The binder covers a patch of flavin reductase from Micromonosporaceae made mostly of loops, with helices contributing the rest. Acidic side chains are common there, mixed with arginines and a few nonpolar residues.

The target sequence is: MAIRNSSAVDHAAVRPDWTCSCGDQRWPCPDARMLLLRTTDPCRLSTRAGDWMREAARDLSDVTPAELFERFLSWTRDCG

The binder, an antibody Fv, starts as: VH: QITLKESGPTLVKPTQTLTLTCTVSGFSLTSLSVHWIRQPPGKALEWLGVIFRSDQKIYNAAFMSRLTITKDNSKNQVVLTMNNMDPVDTATYYCARLLLLSGRLDYWGQGTLVTVSS VL: DIQMTQSPSSLSASVGDRVTITCKASQDIYKDLAWYQQKPGKAPKLLIYDASKRATGVPDRFSGSGYGTDFTFTISSLQPEDIATYFCQQTRSNTLTFGQGTKLEIK

Structure prediction before any mutation:
């Protein structure tokens, strides 16, 4: 039986499948993206997203570079 | 040459336990997740559950009290066990693989009809 | 769980017609939607993923669109071999859910 937190939903990456702890199939889920955009400096976010993409590439063997970019970087703002 | 094939009994009596095996080829169970889905005759598809490459499992809440999914990576087999079968559980049972980034079920087994009757 | 509602439940059309099927999600699923074709006695076959991308080998007459909660599947010119039931499926949640299906027949 799942216990639901009525105050907040945690949006953490669950490795090695990179699902979201909120129940979404793919981290970062849309809610995680919005939270990250609101709370994180654009340059820091882009750097961190690049790191996530590299980590995910090691875990996700059936994923193309284009798909990784779409999932981890395409939604971030350019910092320059 | 990606294939999935369901095997097991086609007739089960009420209260008995159903065990179905999905044998996969052309991909590794250490790389992709496998889902079980069923379809009662003339009705919509019902998702039963998933086993991930990591052995983590998520079950449909409606079935979780009587459903178990396991796998053997070396044998390329995923096993569905469903306890306490009832005539309403009569359905075609499918296994399918999920292609991770889009969350899509790109290859399905042919399905096996399981009839639950006395 | 995310509920998927398809309409219509059945549809009859002539060869060459444009066919449109809709799917509505009970909550925002972004672009995370797939469409499947299921012919009688056979397993579903993936046609469209990410709302609008055609799977490998799927003819150009099949297309999809939508974002958020409202999605559309279109067959631009119906062919005799397109007789089937069509299902949508949300791909946002690990708890997969499917539409009820639309049975497509040729007049």
């Amino acid at each position: 039986m799942a216990i639901r937190n009525s105050s907040a939903v945690d949006h953490a990456a669950v490795r090695p499948d990179w699902t979201c702890s909120c129940g979404d199939q793919r981290w970062p889920c849309p809610d995680a993206r919005m939270l990250l955009l609101r709370t994180t400096d654009p340059c820091r976010l882009s750097t961190r997203a690049g790191d996530w993409m590299r980590e995910a590439a090691r875990d996700l063997s059936d994923v193309t570079p284009a798909e990784l970019f779409e999932r981890f970087l395409s939604w971030t703002r350019d910092c320059g | 040459q990606i294939t999935l094939k369901e095997s097991g009994p086609t007739l089960v009596k009420p209260t008995q336990t159903l065990t179905l095996t999905c044998t996969v080829s052309g991909f590794s169970l250490t790389s992709l997740s496998v889902h079980w889905i069923r379809q009662p005759p003339g009705k919509a598809l019902e998702w039963l559950g998933v086993i991930f490459r990591s052995d983590q499992k998520i079950y449909n809440a409606a079935f979780m009290s009587r459903l178990t999914i396991t796998k053997d990576n070396s044998k390329n087999q995923v096993v569905l066990t469903m306890n306490n079968m009832d005539p309403v559980d009569t359905a075609t049972y499918y296994c399918a693989r999920l292609l991770l980034l889009s969350g899509r079920l790109d290859y399905w087994g042919q399905g096996t009809l399981v009839t639950v009757s006395s | 769980d995310i509920q998927m509602t398809q309409s219509p439940s059945s549809l009859s059309a002539s060869v060459g017609d444009r066919v449109t099927i809709t799917c509505k999600a009970s909550q925002d699923i972004y672009k995370d939607l797939a469409w499947y074709q299921q012919k009688p006695g056979k397993a579903p076959k993936l046609l469209i993923y990410d709302a609008s991308k055609r799977a490998t080998g799927v003819p150009d007459r099949f297309s999809g669109s939508g974002y958020g909660t409202d999605f559309t599947f279109t067959i631009s010119s119906l062919q005799p071999e397109d007789i089937a039931t069509y299902f949508c499926q949300q791909t946002r949640s690990n708890t997969l859910t499917f539409g009820q299906g639309t049975k497509l027949e040729i007049k």

Numbering runs sequentially along each chain, not by an antibody scheme. Binder residues are marked heavy or light, and all others belong to the target. Every structure and outcome here is computed, and none has been checked by experiment.

## Candidate 1: light 91

The starting design is the current lead, but it cannot be placed reliably on the target, so its contacts are unknown. What does light T91V, which trades a hydroxyl for a methyl in CDR-L3, do to it?

Predicted affinity decreases, and the swap is dropped. The placement stays uncertain, leaving no contacts to explain why.

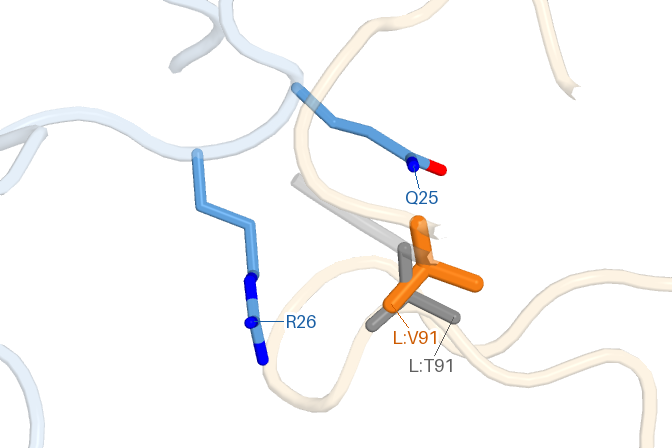
Light T91V is shown with the old side chain in gray, the new one in orange, and target Gln25 and Arg26 in blue. In every panel, a dashed line is a polar contact in that particular model; only those that persist from model to model count as bonds in the text.

## Candidate 2: heavy 103, light 93

What about adding hydroxyl groups to CDR-H3 and CDR-L3 with heavy G103S/light S93Y?

The prediction hardly moves. The antibody still has no settled position, and the current lead stays.

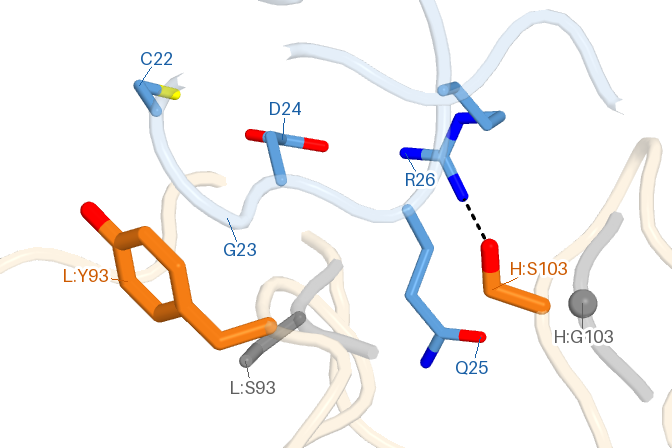
Heavy G103S/light S93Y is shown with target Cys22 through Arg26.

## Candidate 3: heavy 103, light 96

Heavy G103L/light L96D adds nonpolar bulk to CDR-H3 and an acid to CDR-L3. How does this pair fare?

It comes out behind in the prediction and is set aside. Without a dependable structure, the cause remains open.

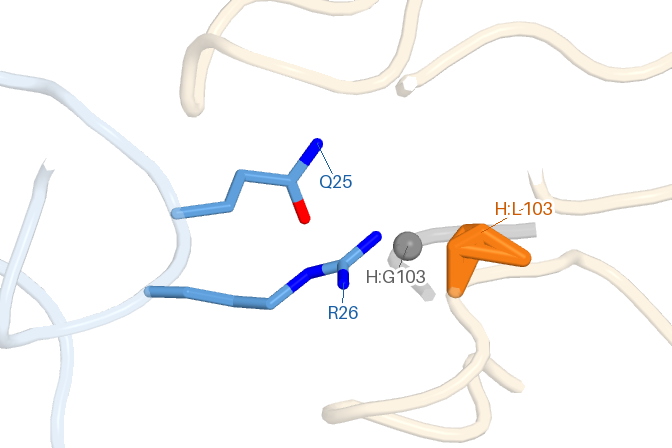
Heavy G103L appears with target Gln25 and Arg26.

## Candidate 4: heavy 101 and 103, light 92

What happens when heavy L101I/heavy G103Q/light R92Y reshapes CDR-H3 and removes a positive charge from CDR-L3?

This candidate is expected to be a weaker binder, so the starting design remains the lead. Again, no contacts can be trusted.

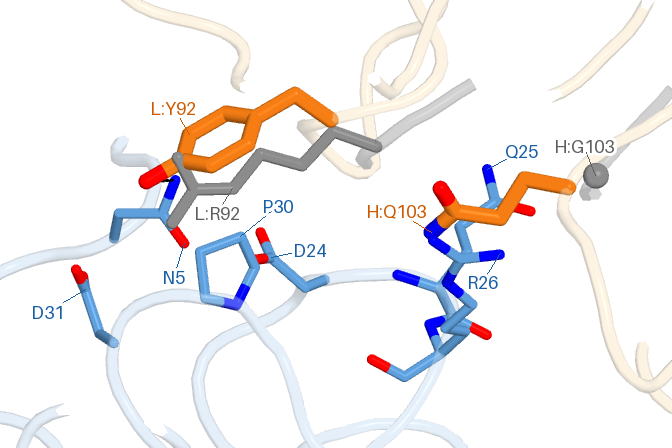
Heavy G103Q/light R92Y is drawn with target residues including Asp24, Gln25, Arg26 and Pro30.

## Candidate 5: light 93

Light S93R puts a long, positive side chain in place of a CDR-L3 serine whose contacts are unknown. Does it make a difference?

Predicted affinity increases, and this becomes the current lead, now with a well-defined placement. Light Arg93 forms a salt bridge with target Asp24, rests against Gly23 and Asp24, and hydrogen bonds to the Cys22 backbone, while its own backbone bonds to Gln25. Charge pairing plausibly anchors the loop, something the tyrosine in candidate 2 cannot offer.

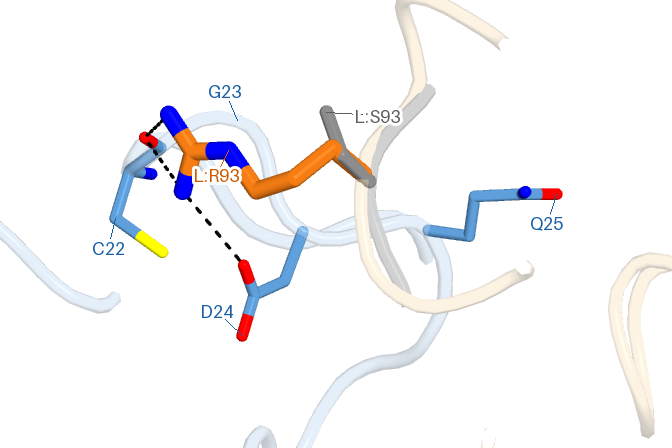
Light S93R is shown with target Cys22, Gly23, Asp24 and Gln25.

## Candidate 6: heavy 53, 102 and 104

In CDR-H2, heavy Arg53 lies against target Pro16, pairs with Asp17 and bonds to the Asp59 backbone. In CDR-H3, the backbone of heavy Ser102 bonds to Arg26, and heavy Arg104 grazes Glu67. What follows from heavy R53G/S102E/R104N?

The candidate falls far behind in the prediction, loses its defined placement and is discarded. Removing two positive charges and adding a negative one probably suits this acidic surface poorly, though no single swap can be blamed.

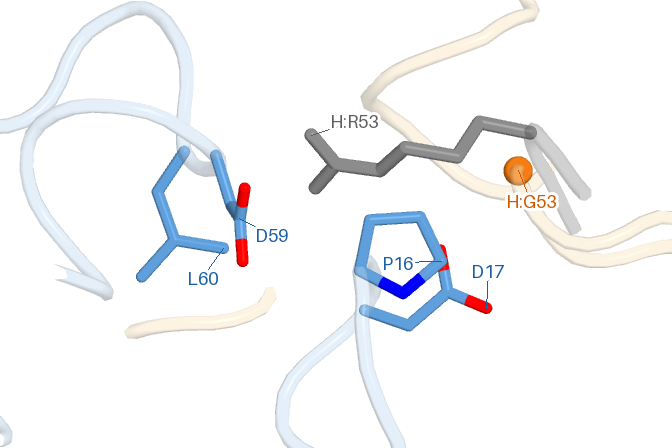
Heavy R53G appears with target Pro16, Asp17, Asp59 and Leu60.

## Candidate 7: heavy 101

Heavy Leu101 in CDR-H3 touches target Val63, Glu67 and Arg71, and its backbone bonds to Arg26. How does the smaller, polar side chain of heavy L101S compare?

Predicted affinity increases sharply, and the swap is kept. Heavy Ser101 still touches Val63 and Glu67 and now hydrogen bonds to Glu67. A small hydroxyl side chain likely fits among these charged neighbors better than a bulky hydrocarbon.

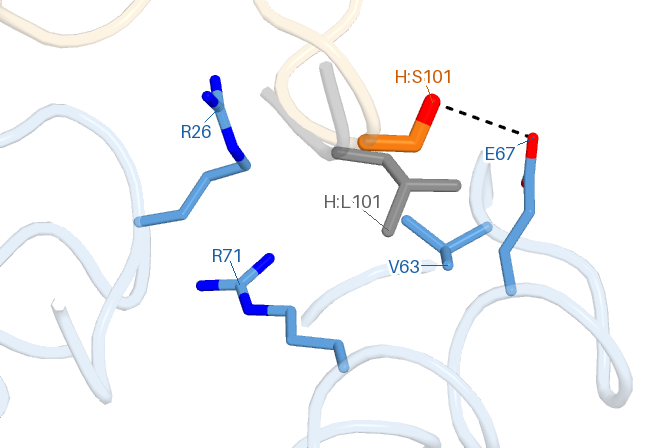
Heavy L101S is drawn with target Arg26, Val63, Glu67 and Arg71.

## Candidate 8: heavy 98, light 32

Heavy Leu98 in CDR-H3 only brushes target Gln25, while light Asp32 in CDR-L1 forms a salt bridge with Arg26. Which way does heavy L98Q/light D32Y go?

It comes out ahead in the prediction and takes the lead. Heavy Gln98 hydrogen bonds to Gln25, and light Tyr32 lies against Arg26, where an aromatic ring may make up for the lost salt bridge.

Nearby, heavy Ser101 gives up its Val63 contact and Glu67 bond for hydrogen bonds to Arg71 and the Asp17 backbone. Heavy Leu100 replaces heavy Leu32 against Asp62. The gain belongs to the two swaps together.

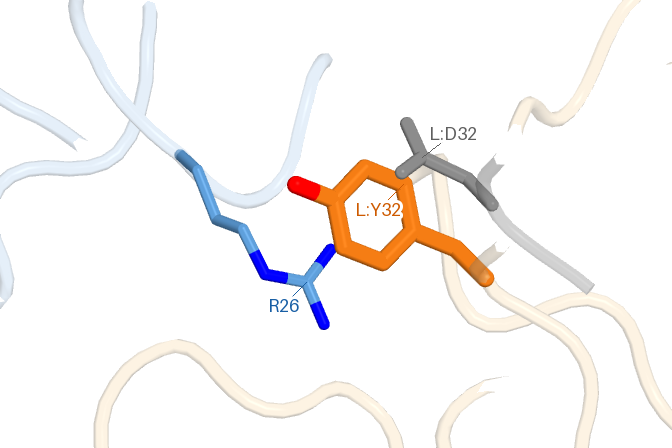
Light D32Y is shown with target Arg26.

## Candidate 9: heavy 103, light 92 and 96

Light Arg92 makes a salt bridge with target Asp24 and a backbone-to-backbone bond with Gln25. Heavy Gly103 skims Gln25 and Arg26, and light Leu96 just reaches Gln25. What does heavy G103V/light R92I/light L96Y bring?

It is expected to be a much weaker binder and is dropped. Heavy Val103 and light Tyr96 both meet Gln25, and CDR-H2 gains hydrogen bonds to Asp17 and Thr19. However, light Ile92 touches only Pro30, heavy Arg53 leaves Pro16, and heavy Leu100 leaves Leu60. The new contacts apparently cannot replace those lost, the Asp24 salt bridge among them.

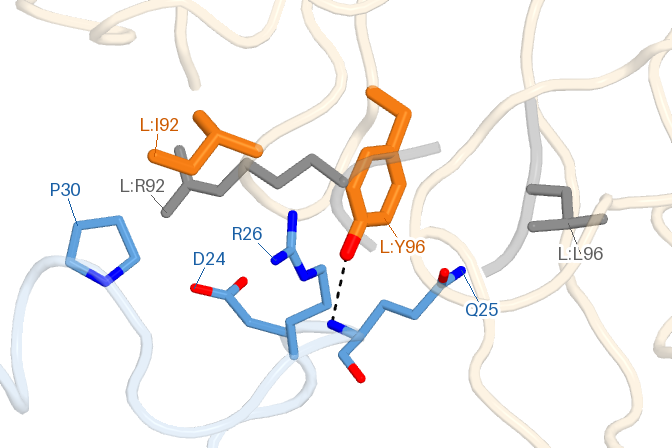
Light R92I/L96Y appears with target Asp24, Gln25, Arg26 and Pro30.

## Candidate 10: heavy 56

Heavy Gln56 in CDR-H2 makes only glancing contact with target Val14. Does heavy Q56R change the picture?

Predicted affinity stays about level, and the current lead holds. Heavy Arg56 rests on Val14, pairs with Asp17 and hydrogen bonds to Thr19, while the heavy Gly103 backbone gains a bond to Gln25. These added contacts leave the flat result unexplained.

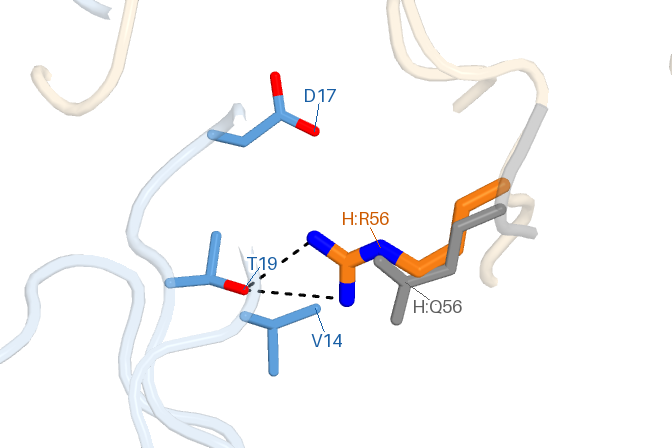
Heavy Q56R is drawn with target Val14, Asp17 and Thr19.

## Candidate 11: heavy 32 and 103, light 30

Heavy Leu32 in CDR-H1 grazes target Asp62, heavy Gly103 skims Gln25 and Arg26, and light Tyr30 in CDR-L1 sits against Pro30. How does heavy L32F/heavy G103Y/light Y30S turn out?

Predicted affinity decreases steeply, so none of these swaps is kept. Heavy Phe32 and light Ser30 make no lasting contact. Heavy Tyr103 presses against Gln25 and Arg26 and bonds to the Asp17 and Gln25 backbones, while heavy Ser101 loses its bonds to Asp17 and Arg71 and returns to Val63. Crowding within CDR-H3 and the uncovering of Pro30 may both contribute.

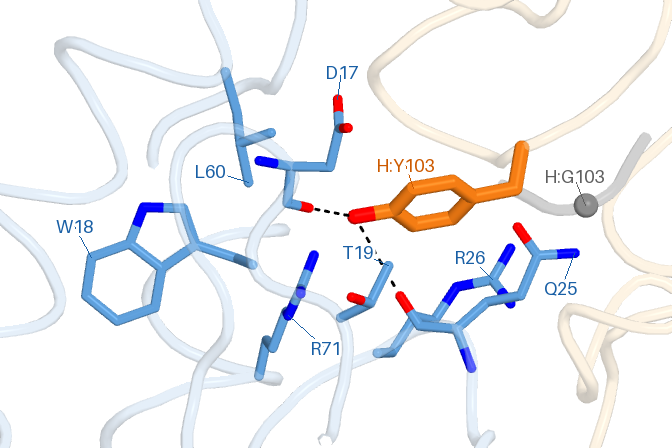
Heavy G103Y is shown with target residues including Asp17, Gln25, Arg26 and Arg71.

## Candidate 12: heavy 56, light 91 and 94

Heavy Gln56 still brushes target Val14. In CDR-L3, the light Thr91 backbone bonds to Arg26, and light Asn94 touches Gly23 and Gln25 while hydrogen bonding to the Gly23 backbone. What is the effect of heavy Q56R/light T91D/light N94I?

The candidate is expected to be a stronger binder, and all three swaps carry forward. Light Asp91 adds a salt bridge to Arg26. Light Ile94 keeps the backbone-to-backbone bond with Gly23 and extends its contact to Thr19 and Asp24. Heavy Arg56 meets Val14 and bonds to Thr19. Meanwhile, heavy Ser101 loses its bond to Asp17, and heavy Ser102 its bond to Arg26.

Since heavy Q56R alone changes little, the light swaps probably matter, but their shares cannot be separated.

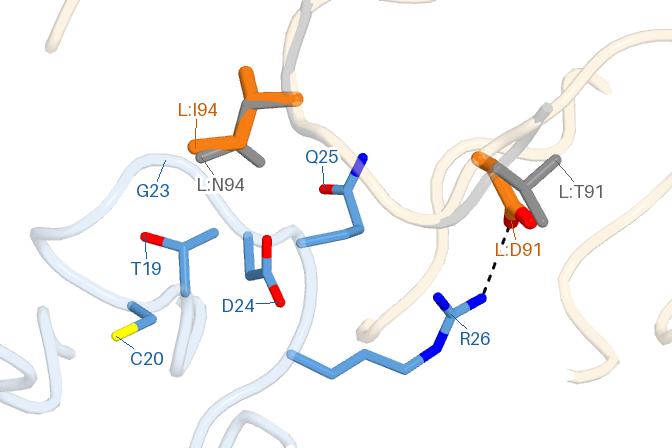
Light T91D/N94I appears with target Thr19, Cys20 and Gly23 through Arg26.

## Candidate 13: light 91

Light Asp91 holds target Arg26 through a backbone bond and a salt bridge. What happens when light D91N keeps the shape but removes the charge?

The prediction is essentially a tie, and the aspartate stays. Light Asn91 hydrogen bonds to Arg26 through both side chain and backbone. Heavy Ser102 regains its Arg26 bond, while light Arg93 loses its bond to Gln25. A polar partner for Arg26 seems sufficient here, which also fits the setback with valine in candidate 1.

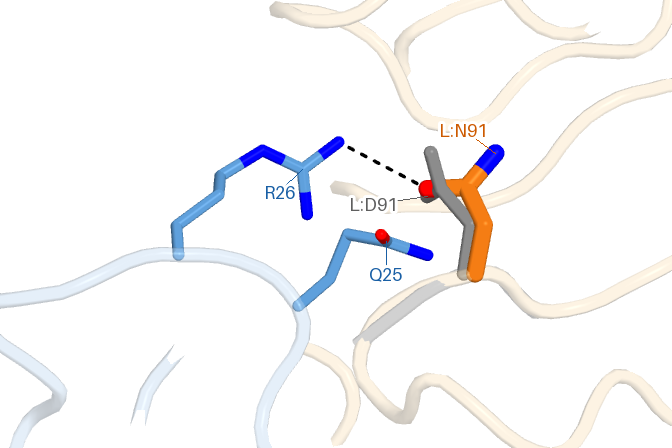
Light D91N is drawn with target Gln25 and Arg26.

## Candidate 14: heavy 98 and 104

In the current lead, heavy Gln98 scarcely reaches target Gln25, and heavy Arg104 has no persistent contact. Where does heavy Q98L/R104K land?

Predicted affinity is about the same, so the lead is unchanged. Heavy Leu98 also just grazes Gln25, and heavy Lys104 finds no steady partner. Heavy Arg56 gains a salt bridge with Asp17 as heavy Leu100 stops resting on Asp62. Both positions appear tolerant, hinting that light Tyr32 may matter more than heavy Gln98 in candidate 8.

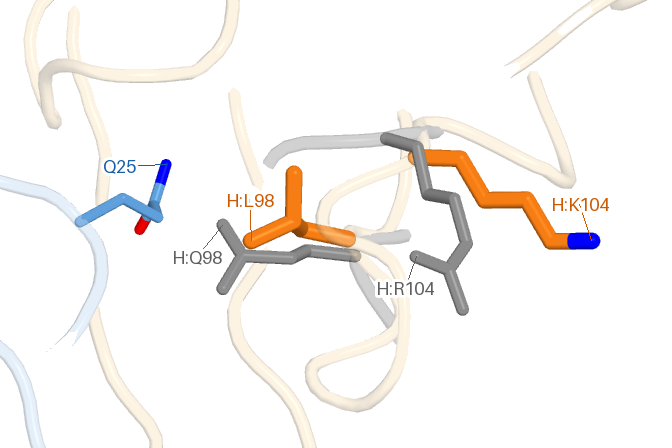
Heavy Q98L/R104K is shown with target Gln25.

## Candidate 15: heavy 101, light 32

Heavy Ser101 touches target Leu60 and bonds to Arg71 and, through its backbone, to Arg26. Light Tyr32 lies against Arg26 too. How does heavy S101E/light Y32Q compare?

It comes out behind in the prediction and is not kept. Heavy Glu101 sits against Val63 and Glu67, bringing two negative charges together. Light Gln32 hardly reaches Arg26, and light Asp91 loses both its links to that arginine. Repulsion and a looser hold on Arg26 are both plausible causes.

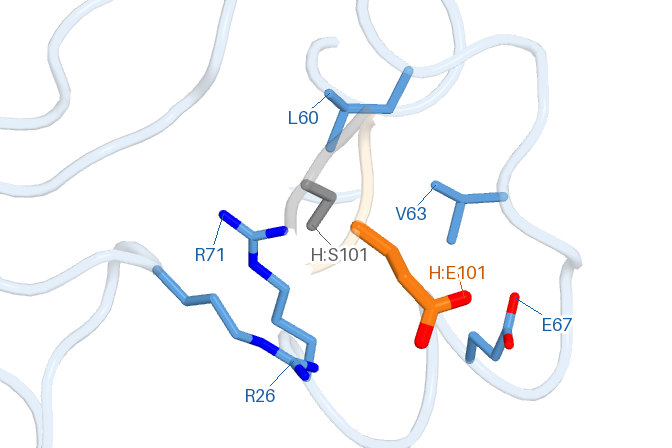
Heavy S101E appears with target Arg26, Leu60, Val63, Glu67 and Arg71.

## What the predictions favor

Candidate 12 is the best overall, far ahead of the start in the prediction and with a confidently modeled interface. It carries heavy Q56R/L98Q/L101S and light D32Y/T91D/S93R/N94I.

Its sequence is: VH: QITLKESGPTLVKPTQTLTLTCTVSGFSLTSLSVHWIRQPPGKALEWLGVIFRSDRKIYNAAFMSRLTITKDNSKNQVVLTMNNMDPVDTATYYCARQLLSSGRLDYWGQGTLVTVSS VL: DIQMTQSPSSLSASVGDRVTITCKASQDIYKYLAWYQQKPGKAPKLLIYDASKRATGVPDRFSGSGYGTDFTFTISSLQPEDIATYFCQQDRRITLTFGQGTKLEIK

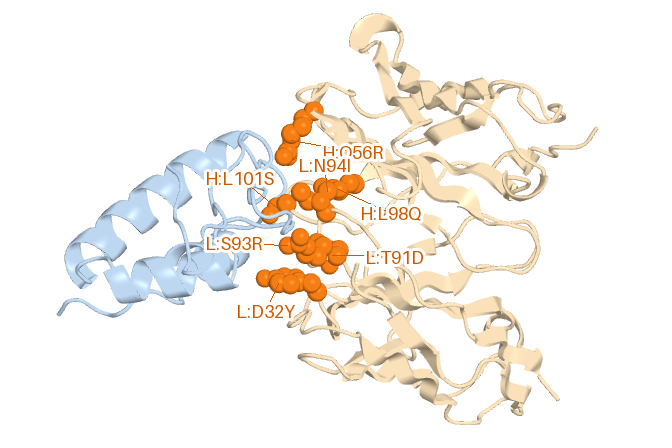
The whole final complex shows the target in pale blue and the binder in pale orange, with side chains that differ from the start as orange spheres.

The predictions favor a CDR-L3 that follows the target loop from Cys22 to Arg26. Arginines at light 92 and 93 pair with Asp24, isoleucine at light 94 covers the loop, and aspartate or asparagine at light 91 meets Arg26. Tyrosines at light 30 and 32 supply rings against Pro30 and Arg26, and light Lys31 pairs with Glu70.

On the heavy chain, the clearest preference is a small polar residue at 101, alongside leucine at 100 against target Leu60 and Asp62 and arginine at 53 against Asp17. Heavy 56, 98 and 104 look more forgiving.

The predictions argue against removing heavy Arg53 or light Arg92, stripping the CDR-L1 rings, putting an acid at heavy 101 beside target Glu67, or adding a bulky side chain at heavy 103, although each of these warnings rests on swaps made in combination.